Designing a helical minibinder against a Photobacterium PAS domain-containing protein

This site on a PAS domain-containing protein from Photobacterium mixes aliphatic and aromatic side chains with polar and charged ones. The chemical problem was to cover the greasy surface without stripping water from polar groups and leaving them unpaired. All structures and outcomes here are computed predictions, and none was checked by experiment.

The target sequence was: MKKNEVYNFIDNYSEVAILMDDDGIVIHHNNNVFDYQFFEKPILGKNISKIFLEKSKLLGPLTYAQALNCQEKDRLCWLQQDTILNTEYYEDILYTTIRIIVALDREYLILLINKAQSFK

The starting binder, 81 residues long, was: GERERRRRQLERELRIYRGNYPAVERAIREKNAFLDRVGRDGEDADAAEVARNHRNVHLIAFGILLRDAIAEIERELAELD

Backbone model:
């Protein structure tokens, strides 16, 4: 798989798509990442998992537990080198997340975050 | 030697992509089932908007990239034999 194919997928993904290295540093993302107010610009070159964890400490124990769960899923994705599907809550909104390892010049993690809406 | 190192690298990459493909395929099926349910219940305008915004086309395109990467690695491994 080529780097430009992965970047093009991320750029065109209709929801949140983020590419991270094995240190959790964001190396590429689409603009949808700012639509849900998870993060403030910029995030390129930052560890968004650490930023979310620190922010979550101020938002309450449920949000903090969700941030720890996100870090655990990142860890499992890297350890197993396999796709991880998860359901996560943030501010009473349900999200589905997909974590995918891709092999380019080295291994990266693609994080996809999809907003789910309850219909009854 | 060098051939054996290339074989080991290709086998590692193949394992990663073969592991990823079924999970992406499952994610496509789960989104399709969700979109079909929303479409059948399409009397709800908010549900219809959610369905239109949750397009499966990008996941399908990524699945095709995975499938094609697997096939290319398999072809390269066959050439090393």
């Amino acid at each position: 798989m080529k780097k430009n194919e992965v970047y093009n997928f991320i750029d065109n993904y209709s929801e949140v798509a983020i590419l991270m290295d094995d240190d959790g540093i964001v190396i590429h993302h689409n603009n949808n990442v700012f639509d849900y107010q998870f993060f403030e610009k910029p995030i390129l070159g930052k560890n968004i998992s650490k930023i979310f964890l620190e922010k979550s400490k101020l938002l309450g124990p449920l949000t903090y537990a969700q941030a720890l769960n996100c870090q655990e899923k990142d860890r499992l994705c890297w350890l197993q080198q396999d796709t991880i599907l998860n359901t996560e809550y943030y501010e009473d909104i349900l999200y589905t997340t997909i974590r995918i390892i891709v092999a380019l010049d080295r291994e990266y993690l693609i994080l996809l975050i999809n907003k789910a809406q309850s219909f009854k | 030697g060098e051939r054996e190192r290339r074989r080991r690298q290709l086998e590692r990459e193949l394992r990663i992509y073969r592991g990823n493909y079924p999970a992406v395929e499952r994610a496509i099926r789960e989104k399709n089932a969700f979109l079909d349910r929303v479409g059948r219940d399409g009397e709800d305008a908010d549900a219809a908007e959610v369905a239109r915004n949750h397009r499966n086309v990008h996941l399908i395109a990524f699945g095709i990239l995975l499938r094609d990467a697997i096939a290319e690695i398999e072809r390269e491994l066959a050439e090393l034999d």

Each trial edited the best binder so far, called the reference, and was compared with it. The starting design could not be placed reliably on the target.

Trial 1 combined H54M and H58E in the binder's second helix, where neither histidine had an assignable partner. The modelled interaction was essentially unchanged. The placement stayed uncertain, and neither edit was kept.

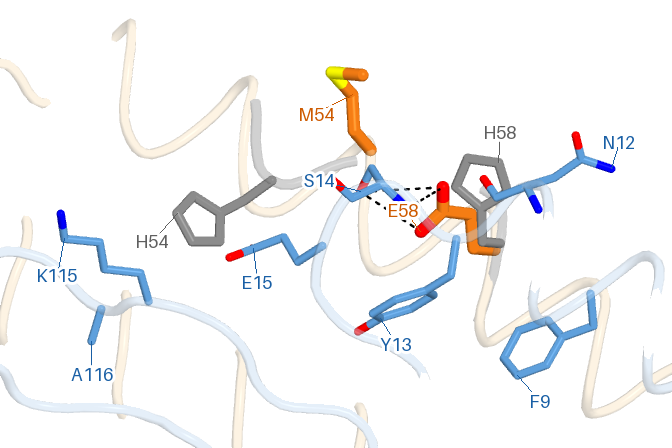
H54M and H58E near target Asn12, Tyr13 and Ser14, with old side chains gray, new ones orange and target residues blue. In every panel, a dashed line is a polar contact in that particular model; the text goes by what most predictions agree on, which may be fewer bonds.

Trial 2, F62E, put a carboxylate in place of a second-helix ring whose contacts were still undefined. It underperformed in silico. Losing hydrophobic surface may have hurt, though there was no dependable geometry to confirm it.

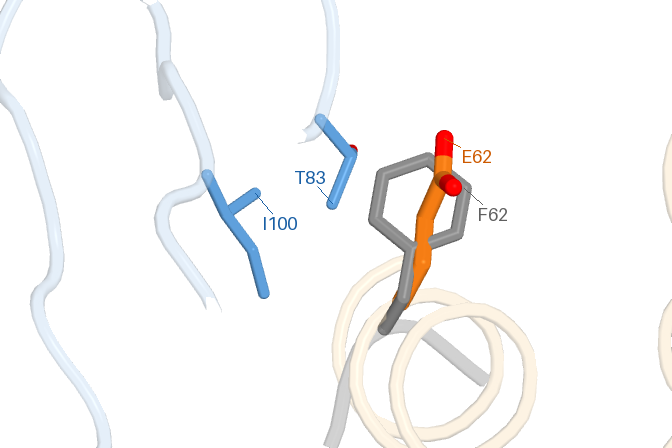
F62E with target Thr83 and Ile100, the old binder overlaid on the new pose.

Trial 3 made Y17Q in the first helix, again with no known partner for the old residue. The result was computed to be neutral. The complex remained ill defined, so this said little about the tyrosine, which stayed.

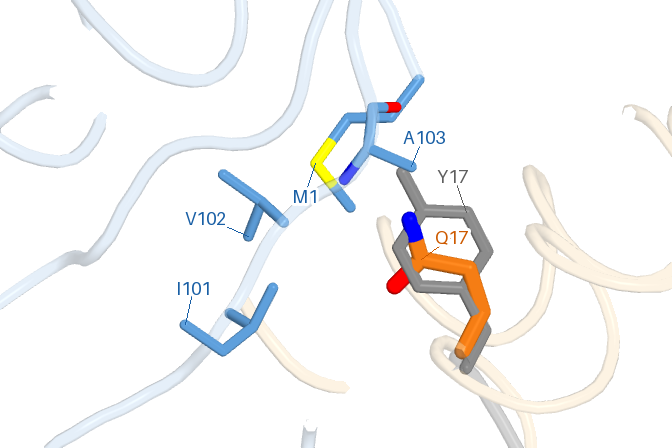
Y17Q near target Met1, Val102 and Ala103.

Trial 4, N20A, shortened a first-helix asparagine that had no assignable contacts. The modelled interaction got stronger, and this became the reference. The binder now had a defined placement, with Ala20 just grazing target Thr83 and Ile100. Alanine favors helices more than asparagine does and has no amide to desolvate, either of which could have helped.

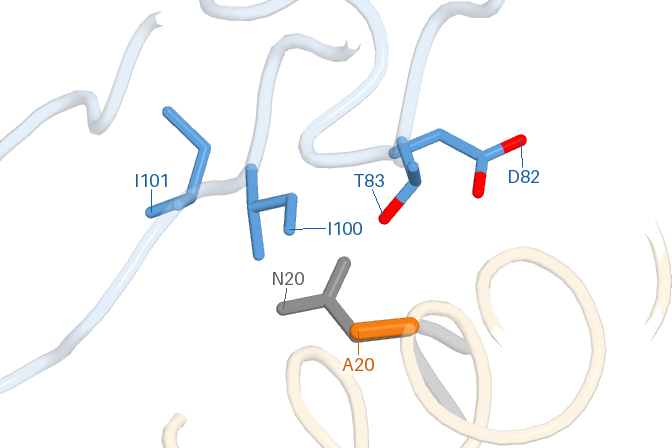
N20A beside target Thr83 and Ile100.

Trial 5 was I16K, at a first-helix isoleucine resting against target Gln81 and Ile101. It was computed to be strongly unfavorable. The binder no longer settled into a reliable position, probably because a charged side chain suited the nonpolar surface of target Ile101 poorly.

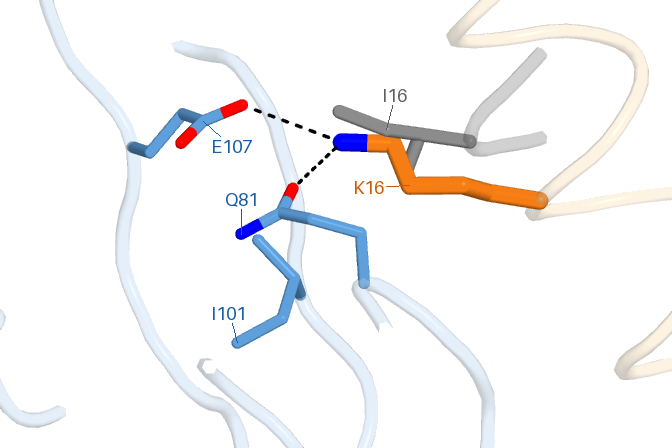
I16K with target Gln81, Ile101 and Glu107.

Trial 6, R52V, changed a second-helix arginine that made no lasting contact with the target. It outperformed the reference in silico by a wide margin and was kept. Val52 had no consistent partner either, although binder His54 now met target Ser14. That hardly explained so large a gain; removing a bulky, charged group may have eased the helix's approach.

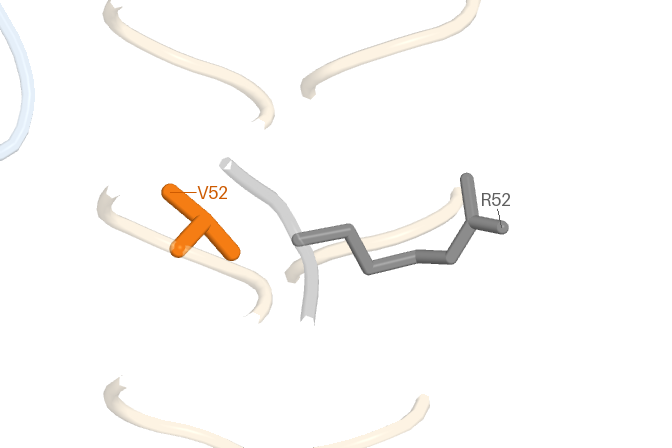
R52V, with the old binder overlaid on the new pose and no target residue near enough to draw.

Trial 7 tried Y17W. The binder's tyrosine lay against target Met1 and Val102 and hydrogen-bonded to the backbone of target Ala103. The modelled interaction got much weaker. Tryptophan touched the same residues but lacked the hydrogen bond. Binder Ile16 gained target Glu107, while binder Glu13, Phe62 and Ala69 lost target Ala103, Ile110 and Met1, respectively. The larger ring apparently disturbed the fit beyond its own position.

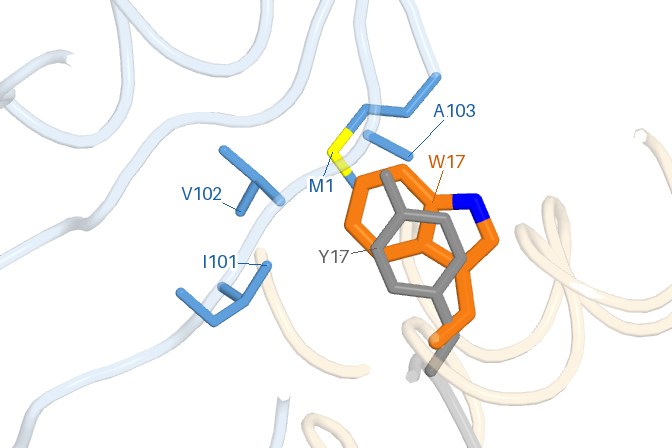
Y17W against target Met1, Val102 and Ala103.

Trial 8, L59F, enlarged a second-helix leucine nestled against target Tyr13 and Ile98. It underperformed badly in silico. No dependable placement remained, suggesting that a rigid ring could not fit where leucine had.

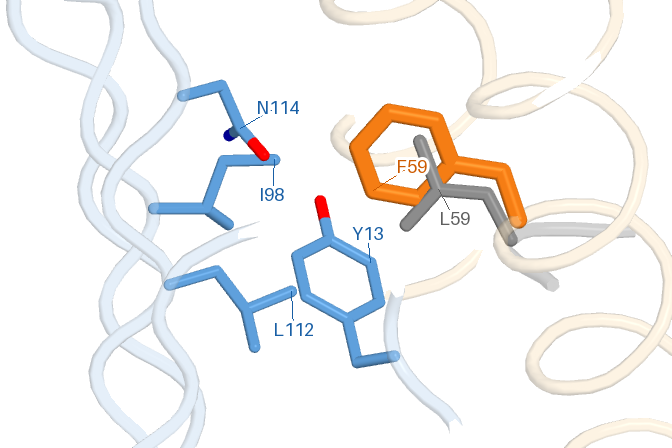
L59F among target Tyr13, Ile98, Leu112 and Asn114.

Trial 9 made I16L, swapping isomers at the contact with target Gln81 and Ile101. The edit was computed to be favorable and was carried forward. Leu16 kept both partners, while binder Ala69 lost touch with target Met1. The contacts did not explain the gain, but leucine's different branching or greater helix propensity might.

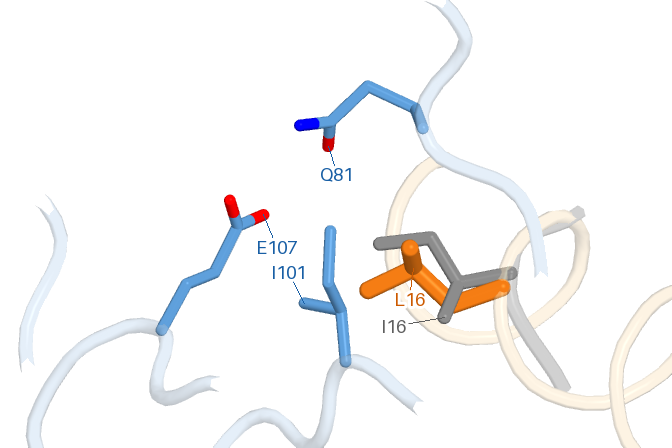
I16L beside target Gln81 and Ile101.

Trial 10, L16A, trimmed that leucine where it met target Gln81 and Ile101. The modelled interaction weakened sharply. Alanine scarcely reached either residue, and a new hydrogen bond from the backbone of binder Ala20 to target Thr83 did not compensate. Together with the lysine result, this suggested that position 16 needed nonpolar bulk.

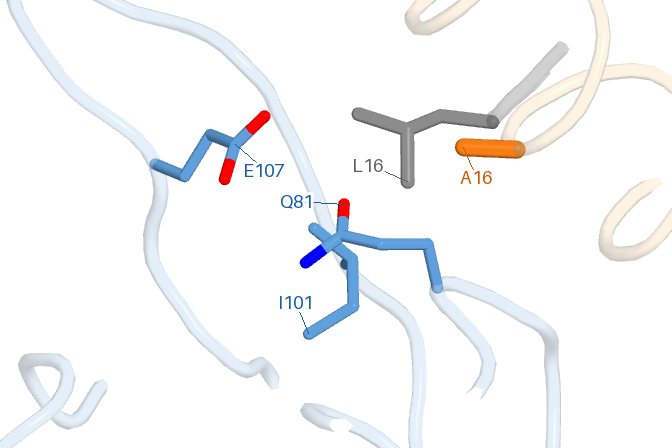
L16A beside target Gln81 and Ile101.

Trial 11 was H58N. The binder's histidine leaned on target Asn12 and Tyr13 and hydrogen-bonded to the Asn12 backbone. The variant roughly tied with the reference in silico, so histidine stayed. Asparagine preserved that bond and the Tyr13 contact, trading packing against Asn12 for hydrogen bonds to target Ser14. The added bonds may only have repaid the lost packing and the cost of displacing water.

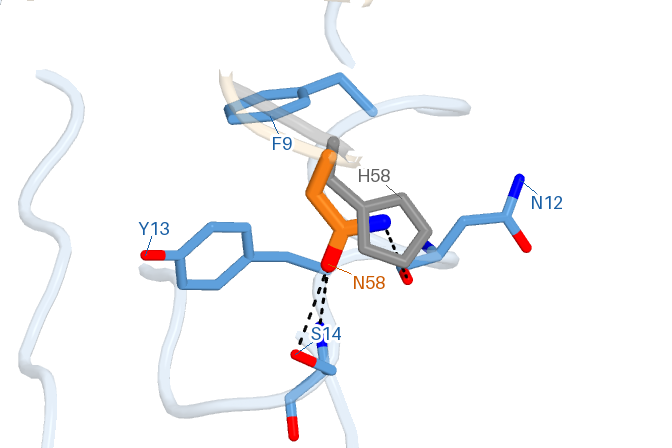
H58N with target Asn12, Tyr13 and Ser14.

Trial 12, D44P, altered an aspartate in the binder's connecting loop that had no regular target partner. The modelled interaction held about level, and the edit was dropped. Proline did not engage the target either, though binder Arg55 picked up target Glu15. The loop seemed to tolerate stiffening without profiting from it.

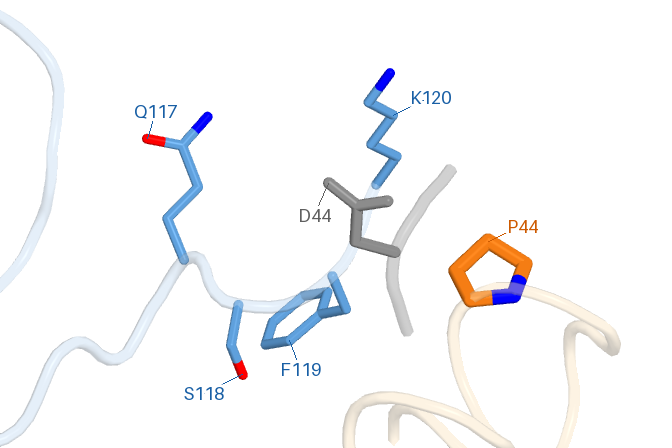
D44P with target Gln117, Ser118, Phe119 and Lys120.

Trial 13, D44N, removed the charge from the same unengaged aspartate. It was computed to be neutral and was not retained. Asn44 brushed target Lys120 and binder His58 reached target Ser14, contacts presumably too marginal to matter.

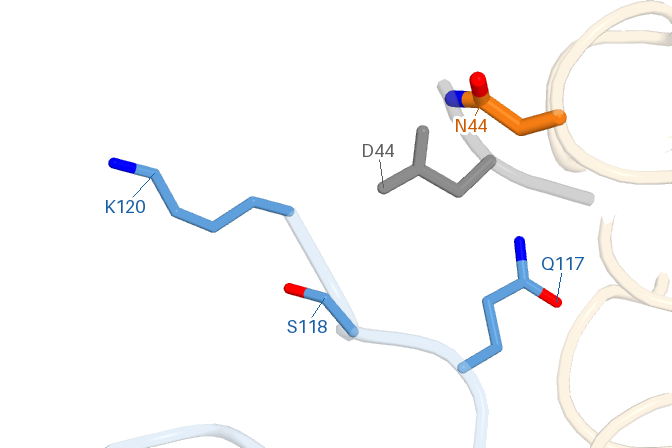
D44N with target Gln117, Ser118 and Lys120.

Trial 14, E43R, reversed the charge of a loop glutamate that skimmed target Lys120. Performance in silico was about the same, and the reference stood. Arg43 found no steady partner. Binder Phe34 exchanged target Ala116 for Phe119, and binder His58 gained target Ser14. The glancing glutamate–lysine pairing had probably contributed little.

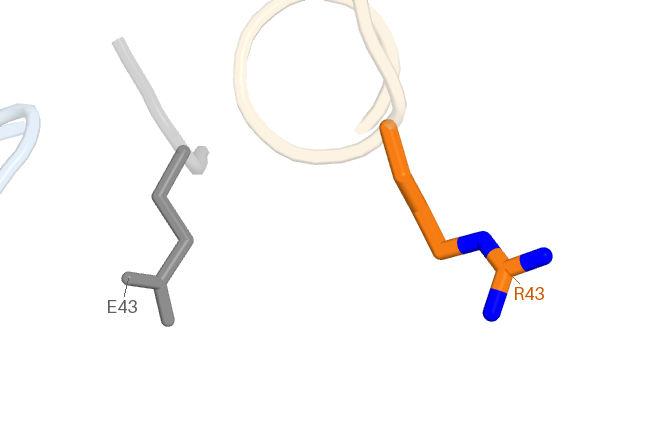
E43R, with the old binder overlaid on the new pose and no target residue within drawing range.

Trial 15 paired K31D in the first helix with E79A in the second, neither old residue being in sustained contact with the target. The modelled interaction got stronger, and both edits joined the reference. The new residues also lacked partners, but binder Val52 now met target Gln117, binder Arg55 hydrogen-bonded to the backbone of target Lys115, and binder Phe34 lost target Ala116. An indirect effect of charge or helix positioning was plausible, and neither edit could be credited alone.

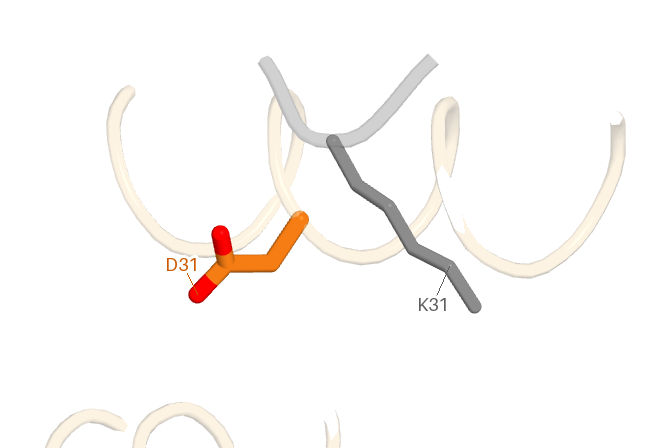
K31D, with no target residue close enough to show.

Trial 16 combined H54M and F62P. Binder His54 lightly touched target Ser14, while binder Phe62 sat among target Met1, Phe9, Ile100 and Ile110. The pair was computed to be highly unfavorable. The binder shifted, putting its Met54 on target Ala116 and its Pro62 on target Phe9 and Leu112. New contacts formed with target Met1 and Thr83, but the losses included the salt bridge from binder Arg12 to target Glu107. Proline was the likelier cause, since it removed the ring and tends to break helices, although this trial did not separate the edits.

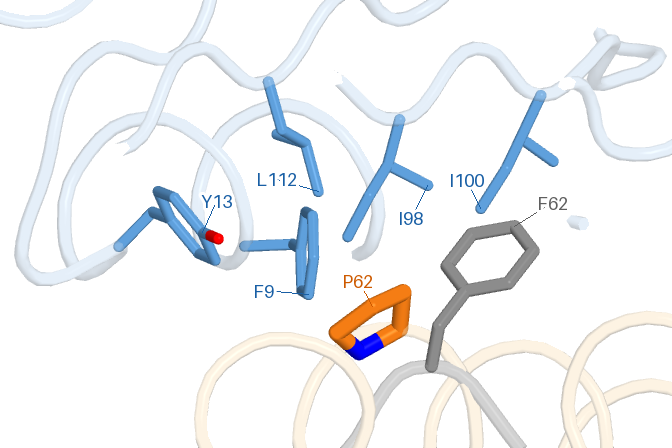
F62P with target Phe9, Ile100 and Leu112, the old binder overlaid on the new pose.

The best design came from trial 15 and carried I16L, N20A, K31D, R52V and E79A. It far outperformed the start in silico and had a confidently predicted interface.

Its sequence was: GERERRRRQLERELRLYRGAYPAVERAIREDNAFLDRVGRDGEDADAAEVAVNHRNVHLIAFGILLRDAIAEIERELAALD

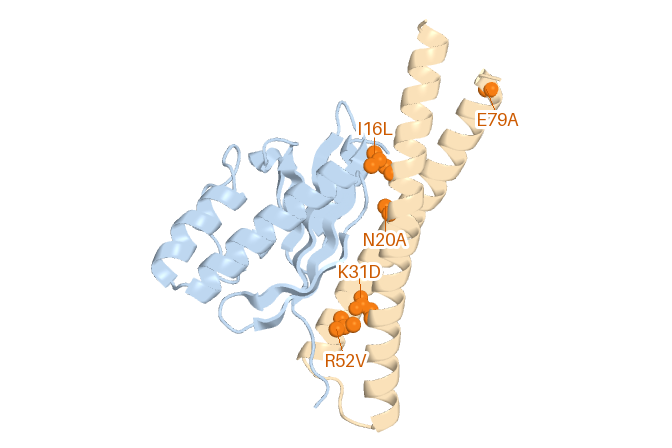
The final complex, with the target pale blue, the binder pale orange and side chains that differ from the start as orange spheres.

On the binder's first helix, the predictions favored leucine at 16 against target Gln81 and Ile101, tyrosine at 17 to cover target Met1 and Val102 while bonding to the Ala103 backbone, and a small alanine at 20. On the second, they favored valine over arginine at 52, leucine at 59 against target Tyr13, and phenylalanine at 62 in the hydrophobic patch around target Phe9. Either histidine or asparagine at 58 supplied a hydrogen bond to the backbone of target Asn12. Binder Arg12 and Arg55 formed modelled salt bridges with target Glu107 and Glu15, but were never varied.

The predictions argued against lysine or alanine at 16, bigger side chains at 17 and 59, and glutamate or probably proline at 62. Loop edits made little difference, whereas some helix positions without direct contacts mattered. Overall, they favored nonpolar side chains closely matched in size to the target's surface, supported by hydrogen bonds to its backbone.